Scientist: The surface covered on this bacterial 2Fe-2S ferredoxin is mostly helix and loop, with acidic side chains beside hydrophobic ones.

The target is: MPKITFANWGVTVEVKPGTSILDAAEQAEAQGVKMGHVCGGVCACSTCHCYVKVGFDSLEEASDREEDILDKAFDVKPMSRLGCQAEVGNKDLVVEVSEESLQAWYDEHPEERRAAEARGER

The starting 78-residue minibinder is: GREMRRVMKRLEERFGHKASIRLRIVMKYAFRERMSDEEALLELIKFLDKVGKIRIEEVSEEDRELLRELVIVYYRAN

Predicted starting complex, target first:
Amino acid sequence: MPKITFANWGVTVEVKPGTSILDAAEQAEAQGVKMGHVCGGVCACSTCHCYVKVGFDSLEEASDREEDILDKAFDVKPMSRLGCQAEVGNKDLVVEVSEESLQAWYDEHPEERRAAEARGER
Amino acid sequence: GREMRRVMKRLEERFGHKASIRLRIVMKYAFRERMSDEEALLELIKFLDKVGKIRIEEVSEEDRELLRELVIVYYRAN
């Protein structure tokens, strides 16, 4: 089974082919993985914006809709994808969750934000 | 502008629609990072090599000039 490593936290999760990066992040929430998804994963926002540092070219190419959304994303990079649209194939991925996505996650989890602020992490 | 549309059409004809669309994101990144024309050209070449559209060791002069034209047109407009 392909592995997805979330580089921000050094967390690795094994998932079935066809699993989105967002679904994988949600499976790894208990291990500390945080990925925003304000629109609920329907390709209508950039809050699942991530960088696929390893395995980018193993993914199906982004749709025009995804590209339009990425063009407006904060701090876009050549390996930028929307985590809800990028589905793992048969190759391992290394993914970095964008700061935009982290902020969106904390916006949805105010208690976790306050805890992180108390620790000096946010 | 007209010049950008012309370059993008040539890029689409050479590298395909999806790769050509992504090259604008690569340019946005290169511009944000304050890359020189030659550094930006290298970023375009590296991306196209990564996704299998060219081989970095065998970039033709025609492809290099087309990609350099994208850099020039993008930087002039931004």

How do they meet?

Colleague: The binder's second helix lies across target residues from Glu61 to Arg81, while its third reaches target Phe56 and Asp57. All the structures are predicted, and every binding outcome is computed from them rather than measured.

Scientist: Is complex formation favoured or disfavoured by the binder edits Gly1→Asp and Ile21→Leu?

Colleague: Favoured, in the prediction. On the second helix, Ile21 rests against target Glu67, and leucine reaches Asp64 as well. Binder Ile25 also gains contact with target Leu70, and binder Lys50 with target Met79. Position 1, in a loop, has no lasting contact either way, so leucine's fit seems the likelier cause, though it isn't isolated. This variant becomes the running best.

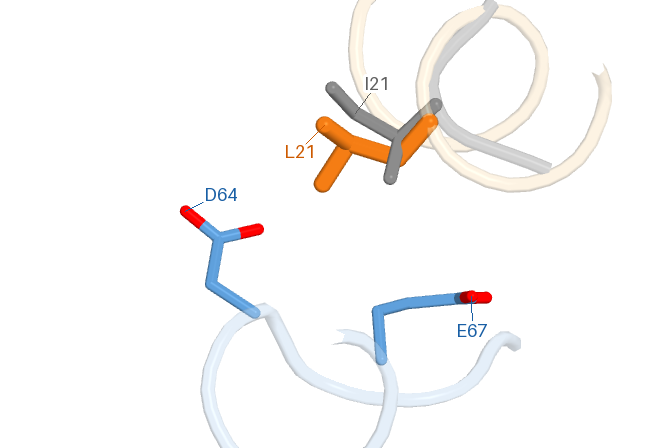
Ile21→Leu beside target Asp64 and Glu67, with the old side chain gray, the new one orange and target residues blue. These views use one predicted model apiece and draw its polar contacts as dashes; some don't hold up in repeat predictions, and the text doesn't count them.

Scientist: If you tried Lys28→Val with Arg32→Phe, what would you anticipate?

Colleague: A steep decline in predicted binding. These second-helix residues hydrogen-bond to the target backbone, Lys28 at Asp71 and Arg32 at Val76, and Arg32 forms a salt bridge with target Asp75. Hydrophobic side chains cannot supply those bonds, which may be why the variant has no reliable placement.

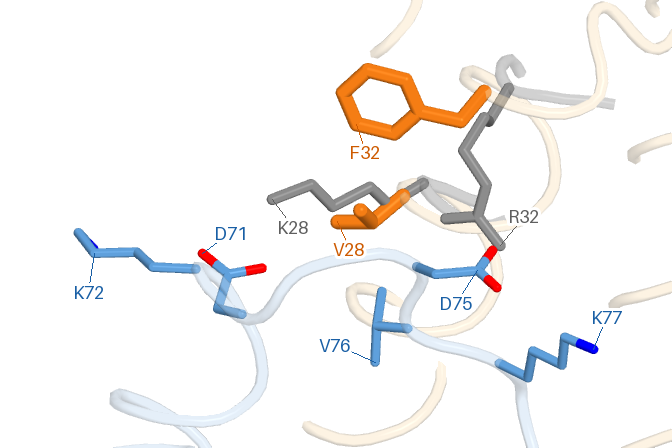
Lys28→Val and Arg32→Phe near target Asp71, Asp75 and Val76.

Scientist: By your best estimate, does Val26→Trp with Lys28→Ser strengthen, weaken or preserve binding?

Colleague: Weakens it greatly, by this prediction, leaving the binder's position uncertain. Val26 sits against target Pro78, where tryptophan may be too bulky, and serine is probably too short to replace lysine's bond to target Asp71. Either edit could be responsible.

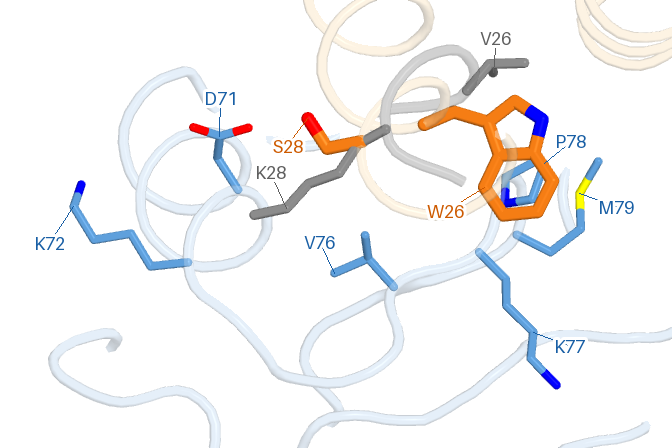
Val26→Trp and Lys28→Ser laid onto the earlier design's pose, near target Asp71, Val76 and Pro78.

Scientist: Would His17→Ile bind any differently from the running best?

Colleague: Yes, far more weakly, as modelled. His17, on the second helix, lies against target Asp64 and hydrogen-bonds to it, whereas isoleucine only grazes it. That carboxylate apparently needs a polar partner.

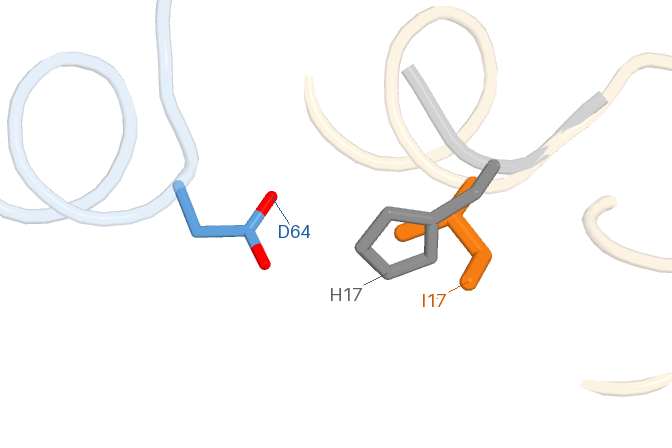
His17→Ile beside target Asp64.

Scientist: With Leu21→Ala and Arg22→Met, is binding tightened or loosened?

Colleague: Much loosened, by the look of the prediction, with no dependable arrangement of the complex. Binder Arg22 forms a salt bridge with target Glu67 and hydrogen-bonds to the backbone of Pro78 and Ser80. Methionine cannot reproduce that, and alanine offers less packing surface than leucine, so both may contribute.

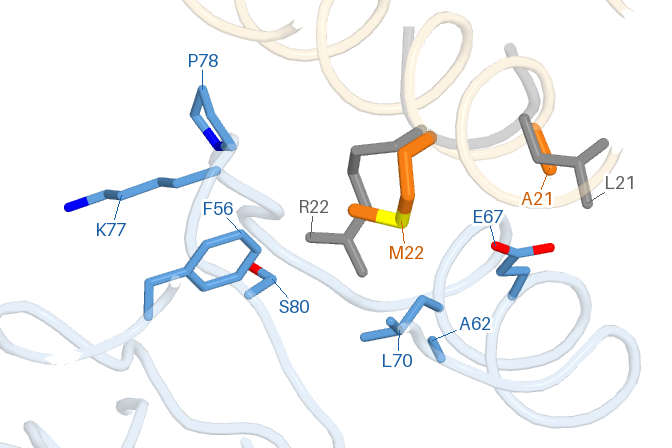
Leu21→Ala and Arg22→Met near target Glu67, Pro78 and Ser80.

Scientist: Is binding better after Arg22→Gln and Ile25→Met, or not?

Colleague: It's predicted to be far worse, and the binder cannot be placed with confidence. Glutamine can hydrogen-bond but lacks arginine's charge and reach. Methionine may also fit poorly where Ile25 meets target Leu70, Asp71 and Val76.

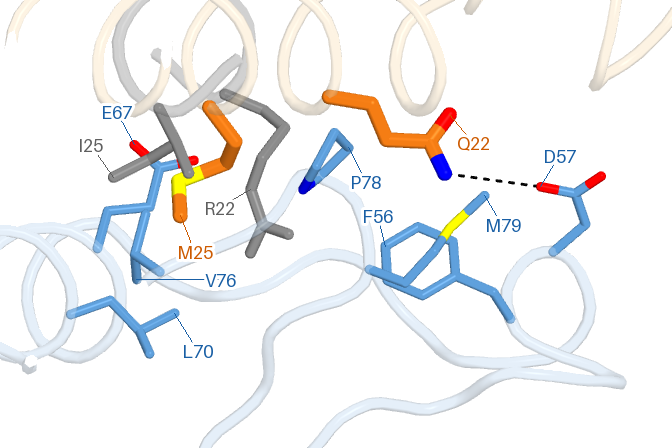
Arg22→Gln and Ile25→Met near target Glu67, Leu70, Val76 and Pro78.

Scientist: Do Lys18→Arg and Leu21→Met favour or disfavour complex formation?

Colleague: Neither; predicted formation is essentially unaffected. Lys18, on the second helix, touches target Glu61 and bonds to the backbone of Ala62, while arginine touches and bonds to both. Methionine keeps target Glu67 but loses Asp64. A gain may offset a loss, or neither may matter much. The running best stands.

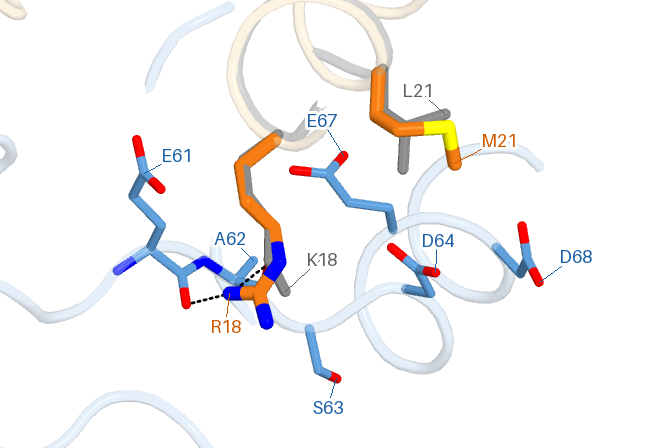
Lys18→Arg and Leu21→Met near target Glu61, Ala62, Asp64 and Glu67.

Scientist: What would you anticipate from Ile25→Val?

Colleague: A large decline in computed binding. Isoleucine spans target Leu70, Asp71 and Val76, but valine, just one carbon smaller, reaches only Val76. Hydrophobicity alone seems insufficient without the length to fill this space.

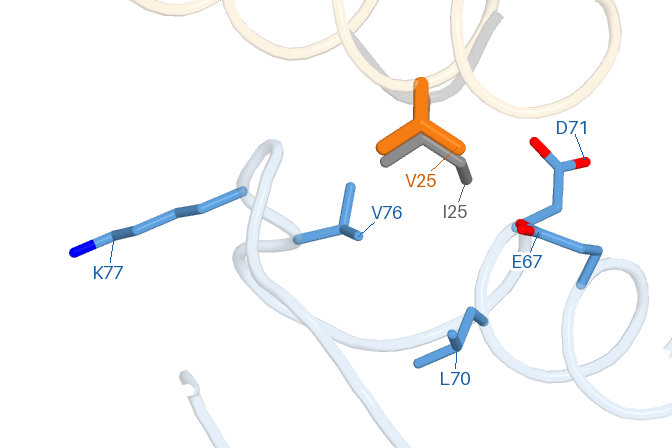
Ile25→Val near target Leu70, Asp71 and Val76.

Scientist: Would you estimate that Phe31→Leu strengthens, weakens or preserves binding?

Colleague: Strengthens it, by the computed estimate. Neither side chain at this second-helix position keeps contact with the target, so contacts don't explain the gain. Leu31 joins Asp1 and Leu21 in the running best.

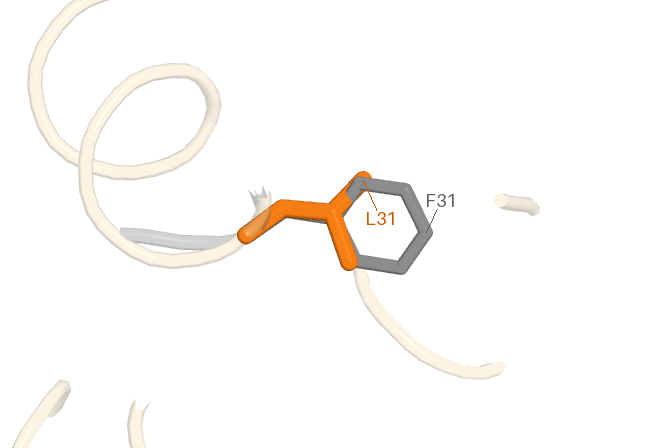
Phe31→Leu, with no target residue close enough to draw.

Scientist: Would Arg22→Ala leave it binding any differently?

Colleague: Yes, it's expected to bind much more weakly, with no trustworthy docking position. Alanine can make none of arginine's bonds to target Glu67, Pro78 and Ser80. This lone edit suggests that they outweigh any repulsion between arginine and the target's nearby Arg81.

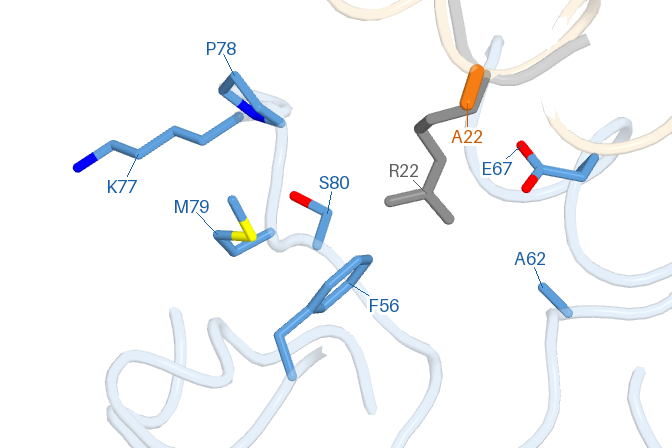
Arg22→Ala laid onto the earlier design's pose, near target Glu67, Pro78 and Ser80.

Scientist: Does Leu11→Ala tighten or loosen binding?

Colleague: Seemingly neither, in the model. Position 11 is on the first helix and has no persistent target contact before or after, which probably explains the tolerance. The edit isn't kept.

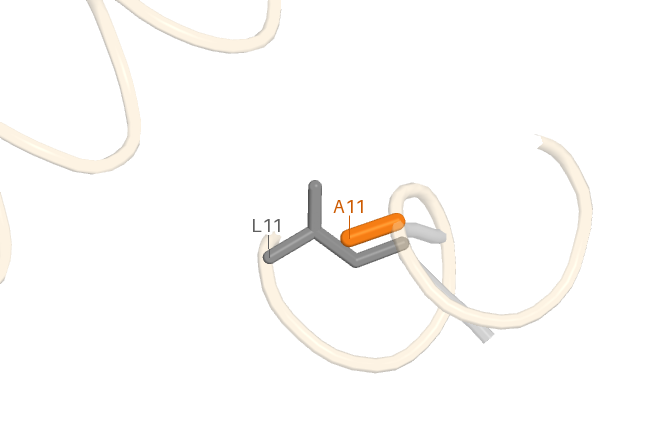
Leu11→Ala, with no target residue near enough to show.

Scientist: Is binding better after Lys50→Val?

Colleague: Not better; about unchanged, as predicted. This third-helix position trades a salt bridge with target Asp57 for packing against Met79, while binder Lys18 loses a salt bridge with target Asp64. The packing may compensate, but the running best keeps lysine.

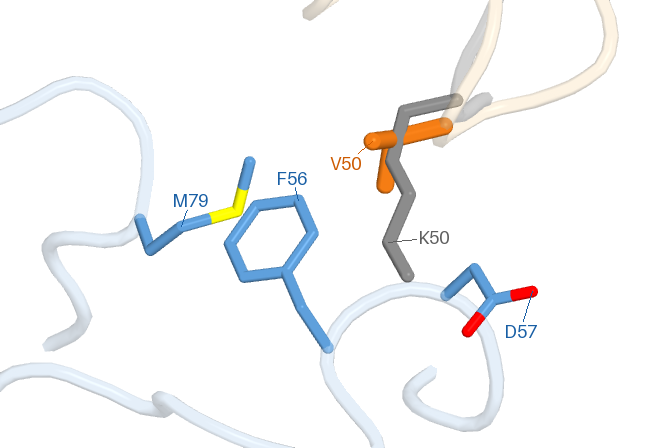
Lys50→Val near target Phe56, Asp57 and Met79.

Scientist: Is the complex favoured or disfavoured by His17→Leu with Leu21→Gln?

Colleague: Strongly disfavoured, the prediction says. Leu17 loses histidine's hold on target Asp64, and Gln21 merely brushes Asp64 and Glu67, where leucine packs. That agrees with His17→Ile, although the two edits' shares can't be separated here.

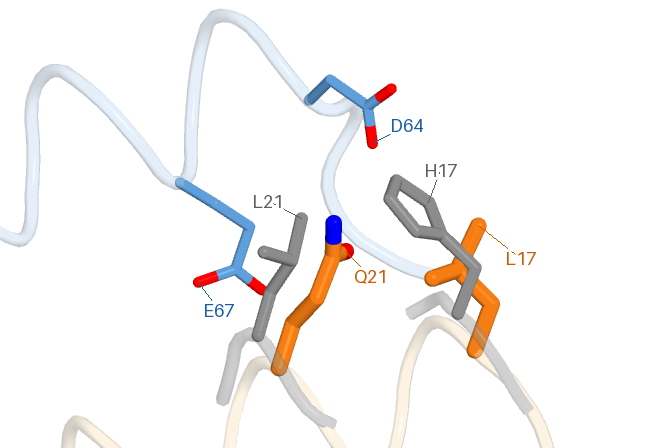
His17→Leu and Leu21→Gln beside target Asp64 and Glu67.

Scientist: What outcome would you expect from Arg22→Asn with Arg32→Leu?

Colleague: A sharp decline in predicted binding, without a convincing bound arrangement. Both replacements are shorter and uncharged, so losing the salt bridges to target Glu67 and Asp75 is a plausible cause.

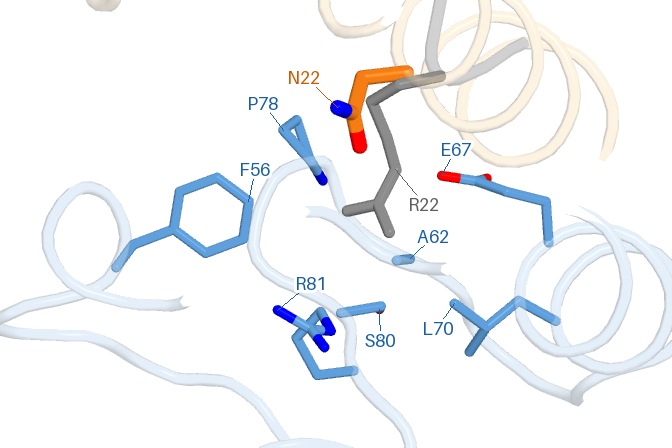
Arg22→Asn near target Glu67, Pro78, Ser80 and Arg81.

Scientist: What's your estimate for Ile25→Val with Arg32→Leu: is binding strengthened, weakened or preserved?

Colleague: Greatly weakened, as computed. Val25 loses target Leu70. Leu32 still touches target Asp75 but gives up the salt bridge and the bond to Val76. Binder Lys28 gains a bond to the backbone of target Ala73, while binder Phe47 and Val51 lose target Met79 and Phe56, respectively. Ile25→Val is already costly alone, so the price of Arg32→Leu is unclear.

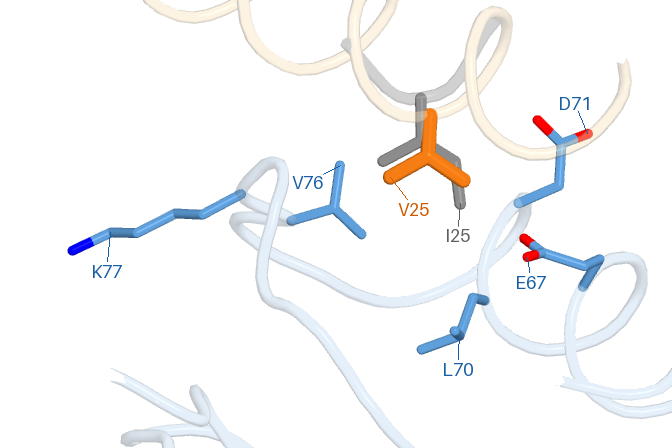
Ile25→Val near target Leu70 and Val76.

Scientist: Would a Lys53→His variant bind any differently from the running best?

Colleague: No, essentially no differently, by prediction. Both side chains at this loop position only skim target Glu61, so there is probably little to gain or lose. The edit isn't carried forward.

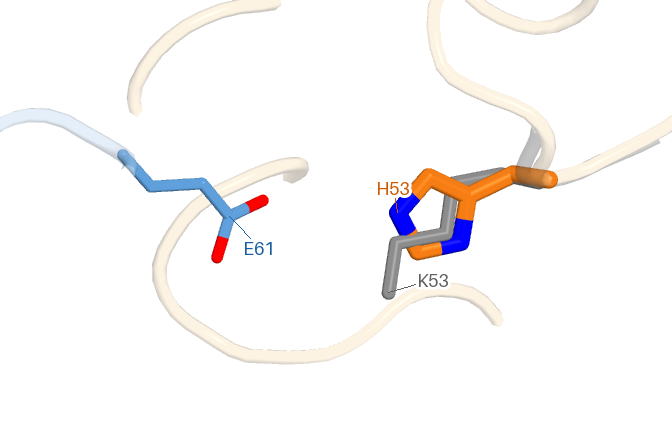
Lys53→His beside target Glu61.

Scientist: Which design is best overall?

Colleague: The one carrying Gly1→Asp, Ile21→Leu and Phe31→Leu. It is predicted to bind far better than the starting design, and its interface is modelled with confidence.

Its sequence is: DREMRRVMKRLEERFGHKASLRLRIVMKYALRERMSDEEALLELIKFLDKVGKIRIEEVSEEDRELLRELVIVYYRAN

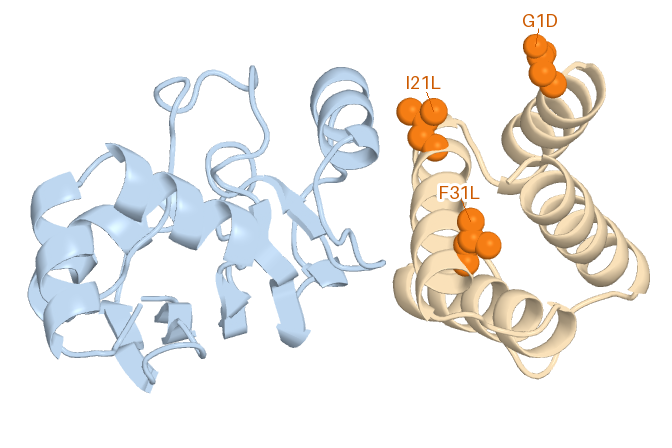
The final complex, with the target pale blue, the binder pale orange and side chains that differ from the start as orange spheres.

Scientist: So what does this target want from a binder?

Colleague: The predictions favour a helix that offers hydrogen-bond donors and positive charges to the target's acids and backbone, with closely fitting hydrophobic residues between them. Single edits make the clearest case for binder His17 bonding to target Asp64, Arg22 linking target Glu67 with the backbone of Pro78 and Ser80, and Ile25 spanning target Leu70 and Val76.

Paired edits give less certain support for leucine or possibly methionine at binder position 21, a compact residue at 26, and long, positive side chains at 28 and 32. On the third helix, Phe47 and Val51 cover target Phe56, though no edit tests them, and position 50 accepts lysine or valine. Leucine is favoured over phenylalanine at 31, despite making no steady contact.

The predictions argue against aliphatic replacements for His17, shorter uncharged residues in place of Arg22, and trimming Ile25 even to valine.